# Minibinder variants against the esterase TesA

The target is the esterase TesA from Acidobacteriota: MLAALAGCGNPAPPAERRKAPPPAAETEAADNRPVIAAFGDSLTAGFGVDAGLSYPDFLQKQLDAGGYRYRVVNEGLSGDTSSGGVERVGAVLAGKPRIVILELGANDGLRGIPVMNTRRNLDLILEELRKAGVKVLLAGITLPRNYGPDYITQFDRIYPELARKHHVPLLPFLLEGVALHPDLMQKDGLHPLPQGNRIVAENVMEALRPLLEKQ

The starting minibinder is: MTVSELVNRIGDKILEEIEKSDDPDSEENREIAKRIEEIKEMADEEDPDIEEILERIEEILEEFGGSNSTEVSLLLRIMKILVLYVLIEQ

Structure prediction before any mutation:
């Protein structure tokens, strides 16, 4: 009854990685922690930093240190827009997350995509997450002033208005304390260095706390 | 989080950035600091007028946001977002 279960994520048959008694089922089954999916763009993916140095990686460490039993899955895709998020939300939900951290819209804003389109797409994503029974933290994005005051004003309103509509907590600005600190940002001025990602994870952790459960 | 907690947290950061600036005593910086202190006082009232607080933040941004395009300007926008979020929830 052991070896035939394709699709349950079982490890390879015991050709013996040469350990003492393998609790292989224990290793595979022991990661039954509820999933937090970090669903976002390059800011989530960890663009420009080595593996293990993205904000979701630091968030995992903070959750572990706080005694929270969750597994953080990085669903960041560099360059992604809210429209790309609509295309991907089904795949994110296939991972059966307990909580989703939704962090999209920065690339929409940088490209000047009409605010109504960004709002509509994020609204669709939030509705799909709600239908699936997933808890959501919405992470807000702000734009540089050179996009014109009317566009910036309307863009800034997307996040609090959607957070209200869907009754989800809001992290008002993902990069608070990071964005204008050159020692925390890469040379492009858009993406954090590892030390900046650690602070981003702290921002997320504080906003995430009301959704977290211990035991 | 209460409007008082949000406004005081971000307001204190704005005041710190002003004190760190090249000219914390400039007329512009003194006026921004004064208005931030007034907004903090308003937010600490027993029944704060959230809509008026939001209007005061918007006035600072409109009057000074273009000439103060640094951390202070960003923090004012964050404060505006937070206050709007609180207002919508009420």
């Amino acid at each position: 009854m052991l070896a035939a279960l394709a699709g349950c994520g079982n490890p390879a048959p015991p050709a013996e990685r040469r350990k003492a008694p393998p609790p292989a089922a224990e290793t595979e089954a022991a990661d039954n922690r509820p999933v937090i999916a970090a669903f976002g763009d390059s800011l989530t993916a960890g663009f420009g930093v080595d593996a293990g140095l993205s904000y979701p990686d630091f968030l995992q460490k903070q959750l572990d240190a706080g005694g929270y039993r969750y597994r953080v899955v990085n669903e960041g895709l560099s360059g992604d827009t809210s429209s790309g998020g609509v295309e991907r939300v089904g795949a994110v939900l296939a991972g059966k997350p307990r909580i989703v951290i939704l962090e999209l819209g920065a690339n929409d804003g940088l490209r000047g995509i009409p605010v109504m389109n960004t709002r509509r797409n994020l609204d669709l994503i939030l509705e799909e997450l709600r239908k699936a029974g997933v808890k959501v933290l919405l992470a807000g994005i702000t734009l540089p002033r050179n996009y014109g005051p009317d566009y910036i004003t309307q863009f800034d309103r997307i996040y609090p208005e959607l957070a209200r509509k869907h009754h989800v907590p809001l992290l008002p600005f993902l990069l608070e304390g990071v964005a204008l600190h050159p020692d925390l940002m890469q040379k492009d001025g858009l993406h954090p260095l590892p030390q900046g990602n650690r602070i981003v994870a702290e921002n997320v952790m504080e906003a995430l706390r009301p959704l977290l459960e211990k035991q | 989080m209460t409007v008082s907690e949000l406004v005081n947290r971000i307001g204190d950061k704005i005041l710190e950035e002003i004190e760190k600036s090249d000219d914390p005593d400039s007329e512009e910086n003194r006026e921004i600091a004064k208005r931030i202190e007034e907004i903090k006082e308003m937010a600490d009232e027993e029944d704060p007028d959230i809509e008026e607080i939001l209007e005061r933040i918007e006035e600072i941004l409109e009057e000074f946001g273009g000439s103060n395009s640094t951390e202070v300007s960003l923090l004012l926008r964050i404060m505006k977002i937070l206050v709007l979020y609180v207002l919508i929830e009420q």

All structures and effects on binding here are computed, not measured, and reflect how a structure prediction model judges each interface.

## Around the target's Pro172 and Arg145 loops

How does Lys13Thr+Leu82Val compare with the starting binder?

It ranks lower, so the start remains the incumbent, the best design so far. Binder Lys13, on helix 1, forms a salt bridge with target Glu176, while Leu82, on helix 4, rests against target Pro172. The double mutant cannot be placed confidently on the target, and neither mutation can be blamed alone.

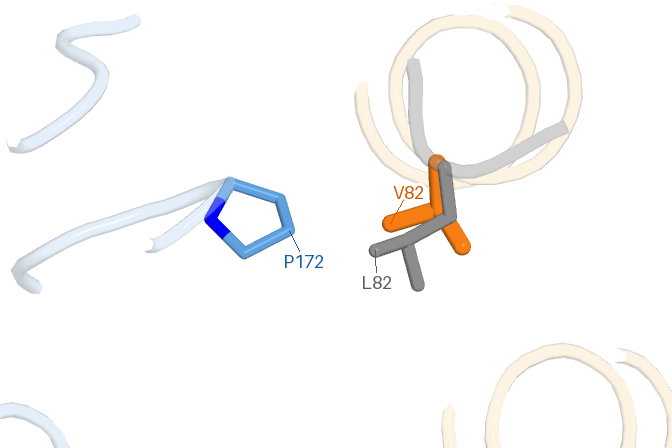
Leu82Val is shown beside target Pro172, with the old side chain in gray, the new one in orange and the target in blue. Throughout, dashed lines are the polar contacts of just the one model drawn; the description keeps to bonds found in a majority of the models.

What does Ile78His do?

The design underperforms in silico. Binder Ile78, on helix 4, lies against target Phe173 and Glu176, whereas the histidine version has no reliable binding arrangement. A polar ring probably suits the greasy face of Phe173 less well.

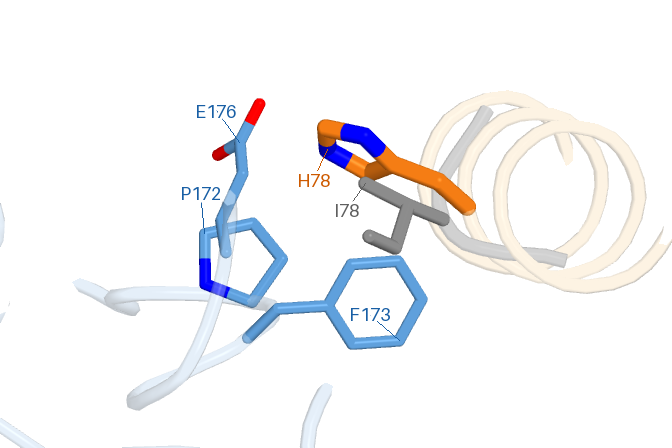
Ile78His is shown with target Pro172, Phe173 and Glu176.

How does Thr70Pro+Ser73Glu fare at the start of helix 4?

It ranks higher and becomes the incumbent. Binder Thr70 only grazes target Leu180, and Ser73 has no lasting partner. Their replacements both pack against target Arg145, with Glu73 adding a salt bridge. The backbones of binder Asn68 and Ser69 also gain hydrogen bonds to Arg145, and binder Arg77 gains one to target Thr142. Charge pairing and a stiffer helix start may both help, but their shares cannot be separated.

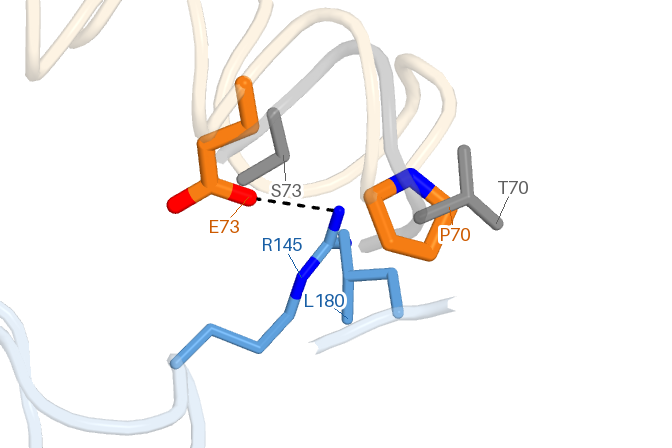
Thr70Pro+Ser73Glu is shown with target Arg145 and Leu180.

## Helix 4 and the loop before it

What follows from the charge reversal Arg77Glu?

The design ranks far lower. Binder Arg77 hydrogen-bonds to target Thr142 and the Leu143 backbone, packs against Thr142 and Ile152, and forms a salt bridge with Asp156. With glutamate, no confident complex emerges. The shorter, negative side chain probably cannot replace those hydrogen bonds and may repel Asp156.

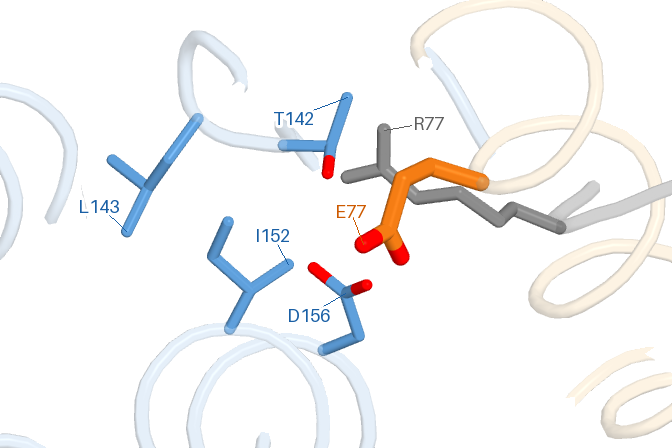
Arg77Glu is shown with target Thr142, Leu143, Ile152 and Asp156.

Where does Tyr85Asn rank?

It falls far below the incumbent. Binder Tyr85 sits against target Pro160, Ala163, Arg164 and Leu170. It also hydrogen-bonds to the backbone of target Val168, while its own backbone bonds to Arg164. The asparagine version has no dependable placement, suggesting that a small polar group cannot fill this site.

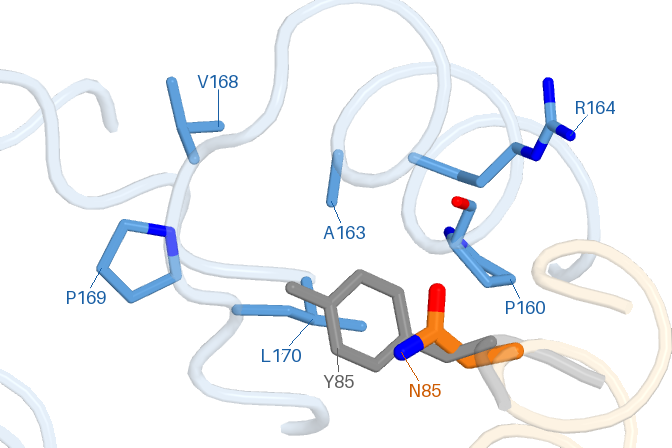
Tyr85Asn is shown with target Pro160, Ala163, Arg164, Val168 and Leu170.

What about Ile88Leu, near the end of the helix?

This design outperforms the incumbent in silico, and Leu88 is carried forward. Both side chains pack against target Glu161 and Arg164, whose charged tips sit on stems of nonpolar carbon. The partners are unchanged, so the contacts do not explain the gain.

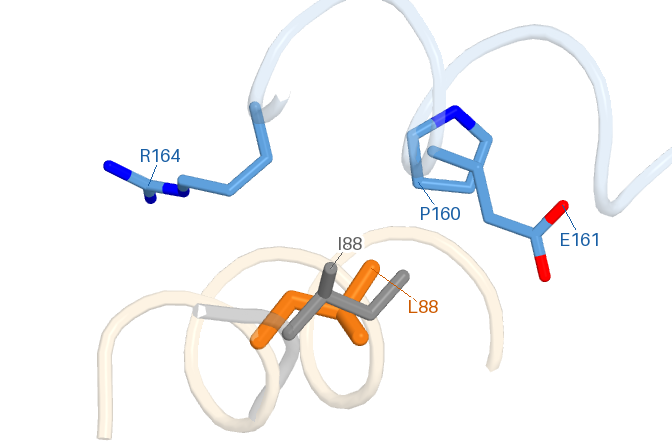
Ile88Leu is shown with target Pro160, Glu161 and Arg164.

How does Tyr85Leu perform?

It underperforms by a wide margin in silico. Leucine keeps the contact with target Leu170 but loses Pro160, Ala163 and Arg164, along with the hydrogen bonds. Being hydrophobic is apparently not enough here: the site seems to favor tyrosine's reach, ring and hydroxyl.

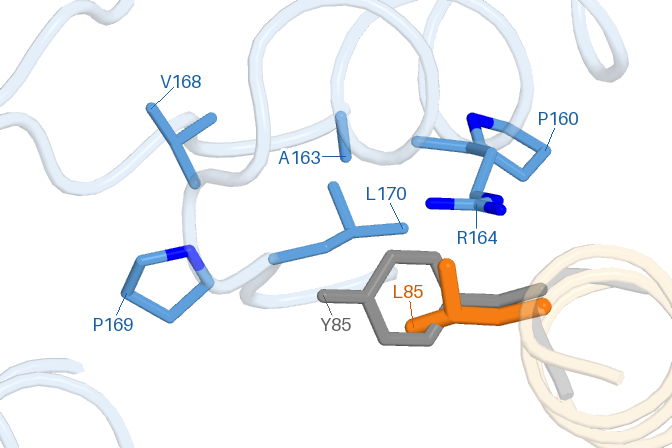
Tyr85Leu is shown with target Pro160, Ala163, Arg164, Val168 and Leu170.

What is the effect of Ser67Tyr, in the loop before helix 4?

The ranking is about the same, and the incumbent stays. Binder Ser67 merely brushes target Arg145, and tyrosine finds no consistent partner, so there seems to be little to lose or gain.

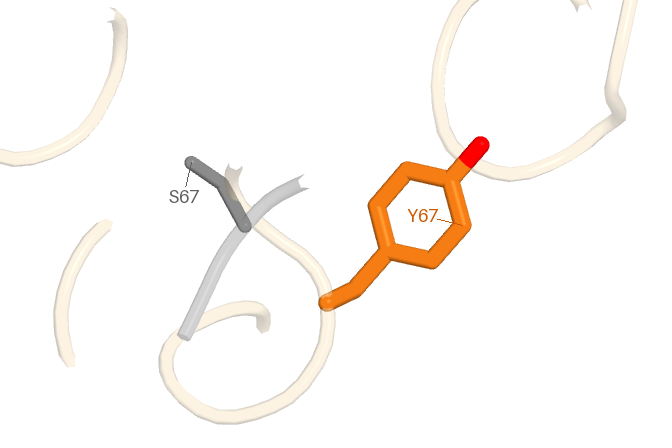
Ser67Tyr is shown with no target residue close enough to draw.

How does Ile81Val compare, midway along helix 4?

It ranks roughly level and is not adopted. Binder Ile81 touches target Asp156, Pro160 and Pro172. Valine keeps both prolines and trades Asp156 for Phe173, which suggests that this patch accepts either branched hydrophobic side chain.

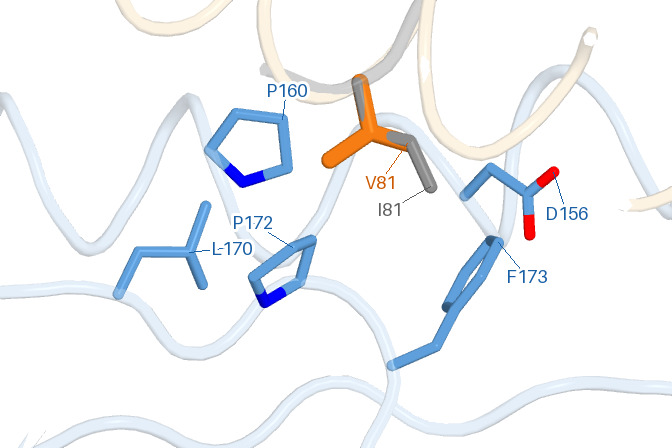
Ile81Val is shown with target Asp156, Pro160, Pro172 and Phe173.

## Helix 1 and target Glu176

What happens with Leu6Tyr?

The design ranks higher and takes over as incumbent. Neither leucine nor tyrosine at binder position 6 steadily touches the target at this stage, and the salt bridge from binder Arg77 to target Asp156 drops out. The contacts leave this improvement unexplained.

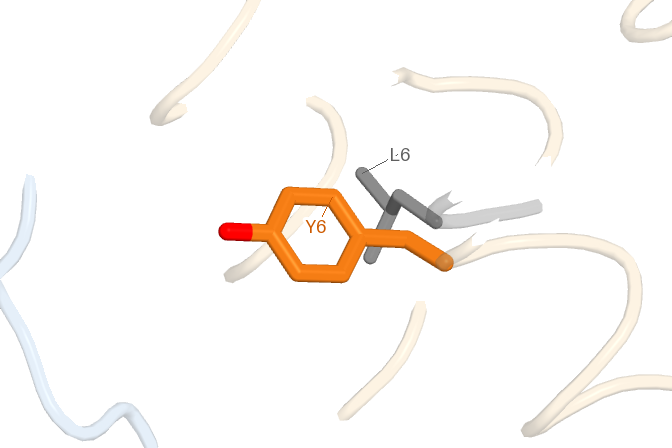
Leu6Tyr is shown with no target residue near enough to include.

And Ile10Tyr, one helical turn along?

It outperforms the incumbent in silico and is kept. Binder Ile10 hardly reaches target Glu176, whereas Tyr10 packs against it and forms a hydrogen bond. Binder Arg9 switches its salt bridge from target Glu176 to Glu206, and binder Lys13 and Glu89 lose theirs with target Glu176 and Arg164, respectively. The longer side chain, with a hydroxyl suited to a carboxylate, plausibly helps outweigh those losses.

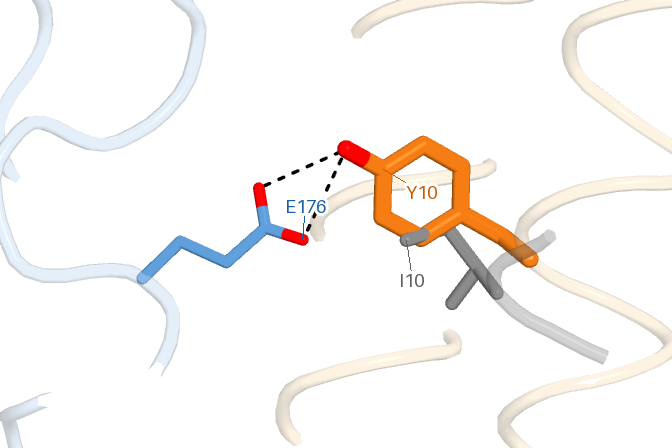
Ile10Tyr is shown with target Glu176.

Where does Tyr10Phe+Asn68Phe land?

It ranks lower. Binder Phe10 still lies against target Glu176 but has no hydroxyl to bond with it. In the binder's loop, Phe68 makes a backbone hydrogen bond to target Arg145, which Asn68 by now only skims. Salt bridges return from binder Arg9 to target Glu176 and from binder Glu89 to target Arg164. The missing hydroxyl is a plausible cost, though the loop mutation could also be responsible.

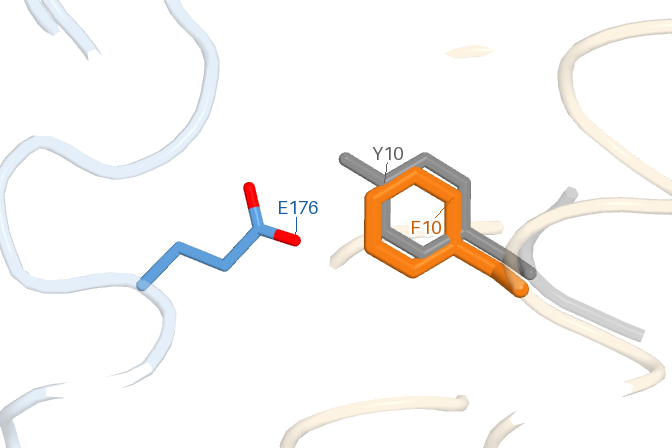
Tyr10Phe is shown with target Glu176.

## Along helix 4 and its adjoining loop

What does Tyr85Glu bring?

The design ranks far lower. Binder Glu85 retains only target Leu170, giving up the packing with Pro160 and Ala163 and the hydrogen bond to the Val168 backbone. A charge is probably unwelcome in this largely nonpolar site, but asparagine and leucine also fare badly, so the shared problem appears to be losing tyrosine's particular fit.

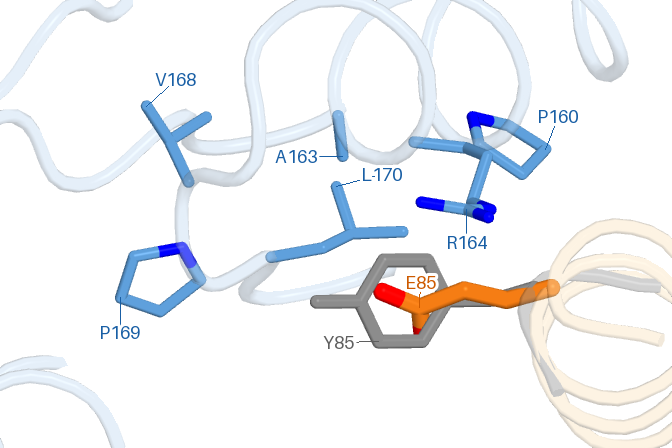
Tyr85Glu is shown with target Pro160, Ala163, Val168 and Leu170.

How does Ser67Tyr fare on the present incumbent?

The two designs are about even, and serine stays. Neither side chain holds a contact with the target, consistent with a loop position outside the main interface.

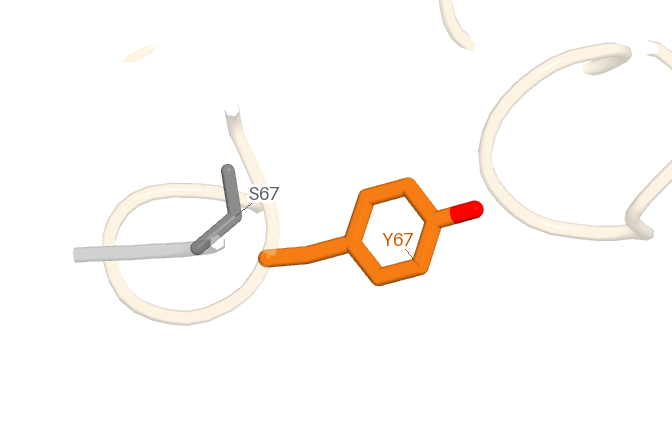
Ser67Tyr is shown without any target residue in drawing range.

What comes of Leu82Ala?

It ranks higher and becomes the incumbent. Alanine keeps leucine's contact with target Pro172. Binder Tyr6 now reaches that proline too, binder Tyr85 adds target Pro169, and binder Arg9 regains its salt bridge with target Glu176. Meanwhile binder Ile78 loses touch with Pro172 and Glu176. The smaller side chain may let its neighbors settle more favorably around this target loop.

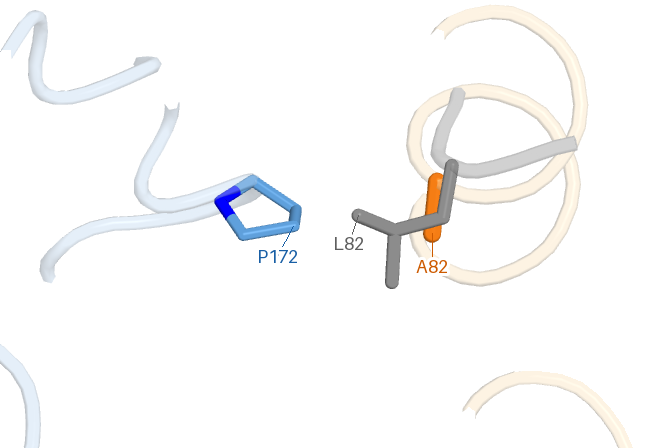
Leu82Ala is shown with target Pro172.

How does Ser67Glu+Pro70Gln rank?

It roughly ties with the incumbent and is not kept. Binder Glu67 has no stable partner, where serine lightly touches target Arg145. Gln70 packs against Arg145 as proline does, and the backbone of binder Ser69 picks up a hydrogen bond to it. Proline thus seems dispensable, at least in this pairing.

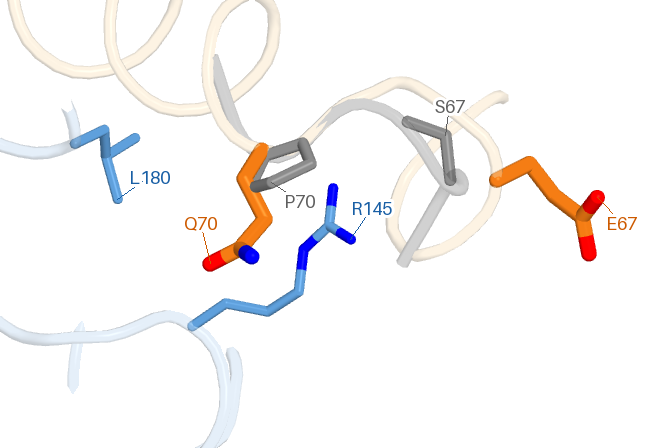
Ser67Glu+Pro70Gln is shown with target Arg145 and Leu180.

What is the result of Glu73Tyr+Leu74Gln?

The design underperforms in silico. Binder Tyr73 still packs against target Arg145 but cannot form the salt bridge, and Gln74 brings a polar amide to leucine's nonpolar partners, target Phe173 and Leu180. Binder Pro70 shifts from Arg145 to Leu180, binder Glu71 loses Leu180, and binder Tyr6 loses target Pro172, although the binder's Ser69 backbone gains a hydrogen bond to Arg145. Either the lost charge pair or the poorer hydrophobic match could account for the drop.

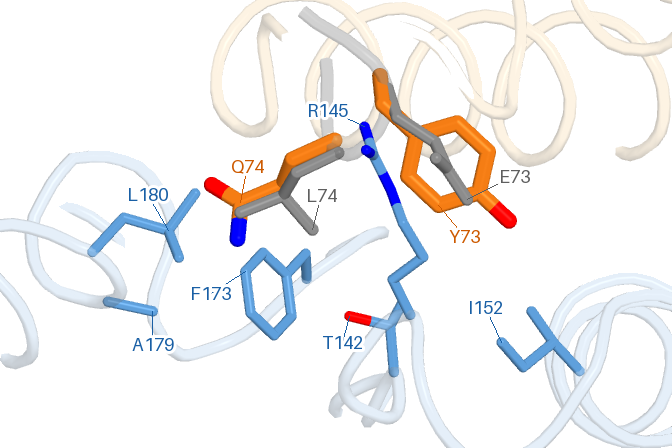
Glu73Tyr+Leu74Gln is shown with target residues including Arg145, Phe173 and Leu180.

## The interface as a whole

Which design ranks highest overall?

It carries Leu6Tyr+Ile10Tyr+Thr70Pro+Ser73Glu+Leu82Ala+Ile88Leu, ranks far above the start and has a confidently predicted interface.

Its sequence is: MTVSEYVNRYGDKILEEIEKSDDPDSEENREIAKRIEEIKEMADEEDPDIEEILERIEEILEEFGGSNSPEVELLLRIMKIAVLYVLLEQ

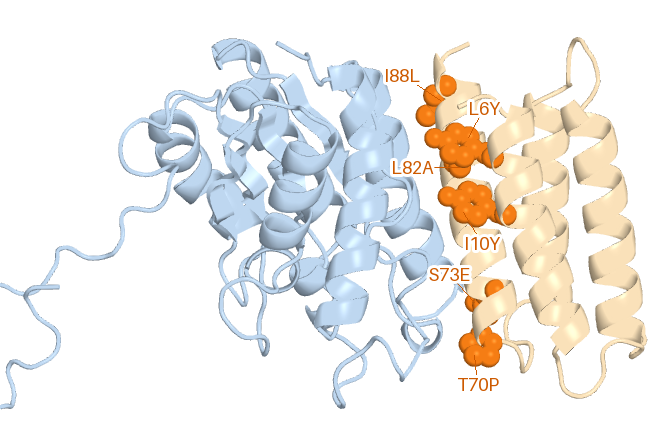
The whole complex is shown with the target in pale blue, the binder in pale orange and the side chains that differ from the start as orange spheres.

What does TesA want from a binder?

The predictions favor an interface carried by binder helix 4, with Arg77 and Tyr85 as anchors. Arginine supplies hydrogen bonds and positive charge near target Thr142, Leu143 and Asp156. Tyrosine fills the site lined by target Pro160, Ala163 and Leu170 and bonds to the Val168 backbone.

Around these anchors, the favored binder side chains are hydrophobic: Leu74 and Ile78 against target Phe173, isoleucine or valine at 81 against target Pro160, a small Ala82 against target Pro172, and Leu88 against target Glu161 and Arg164. At the edges, the higher-ranked designs pair binder Glu73 with target Arg145 and offer binder Tyr10 to target Glu176, with Tyr6 nearby on helix 1. Binder position 67 appears tolerant, as does the choice of proline or glutamine at 70.

The predictions argue against a negative charge at binder position 77, shorter replacements for Tyr85 and, more tentatively, polar side chains facing target Phe173.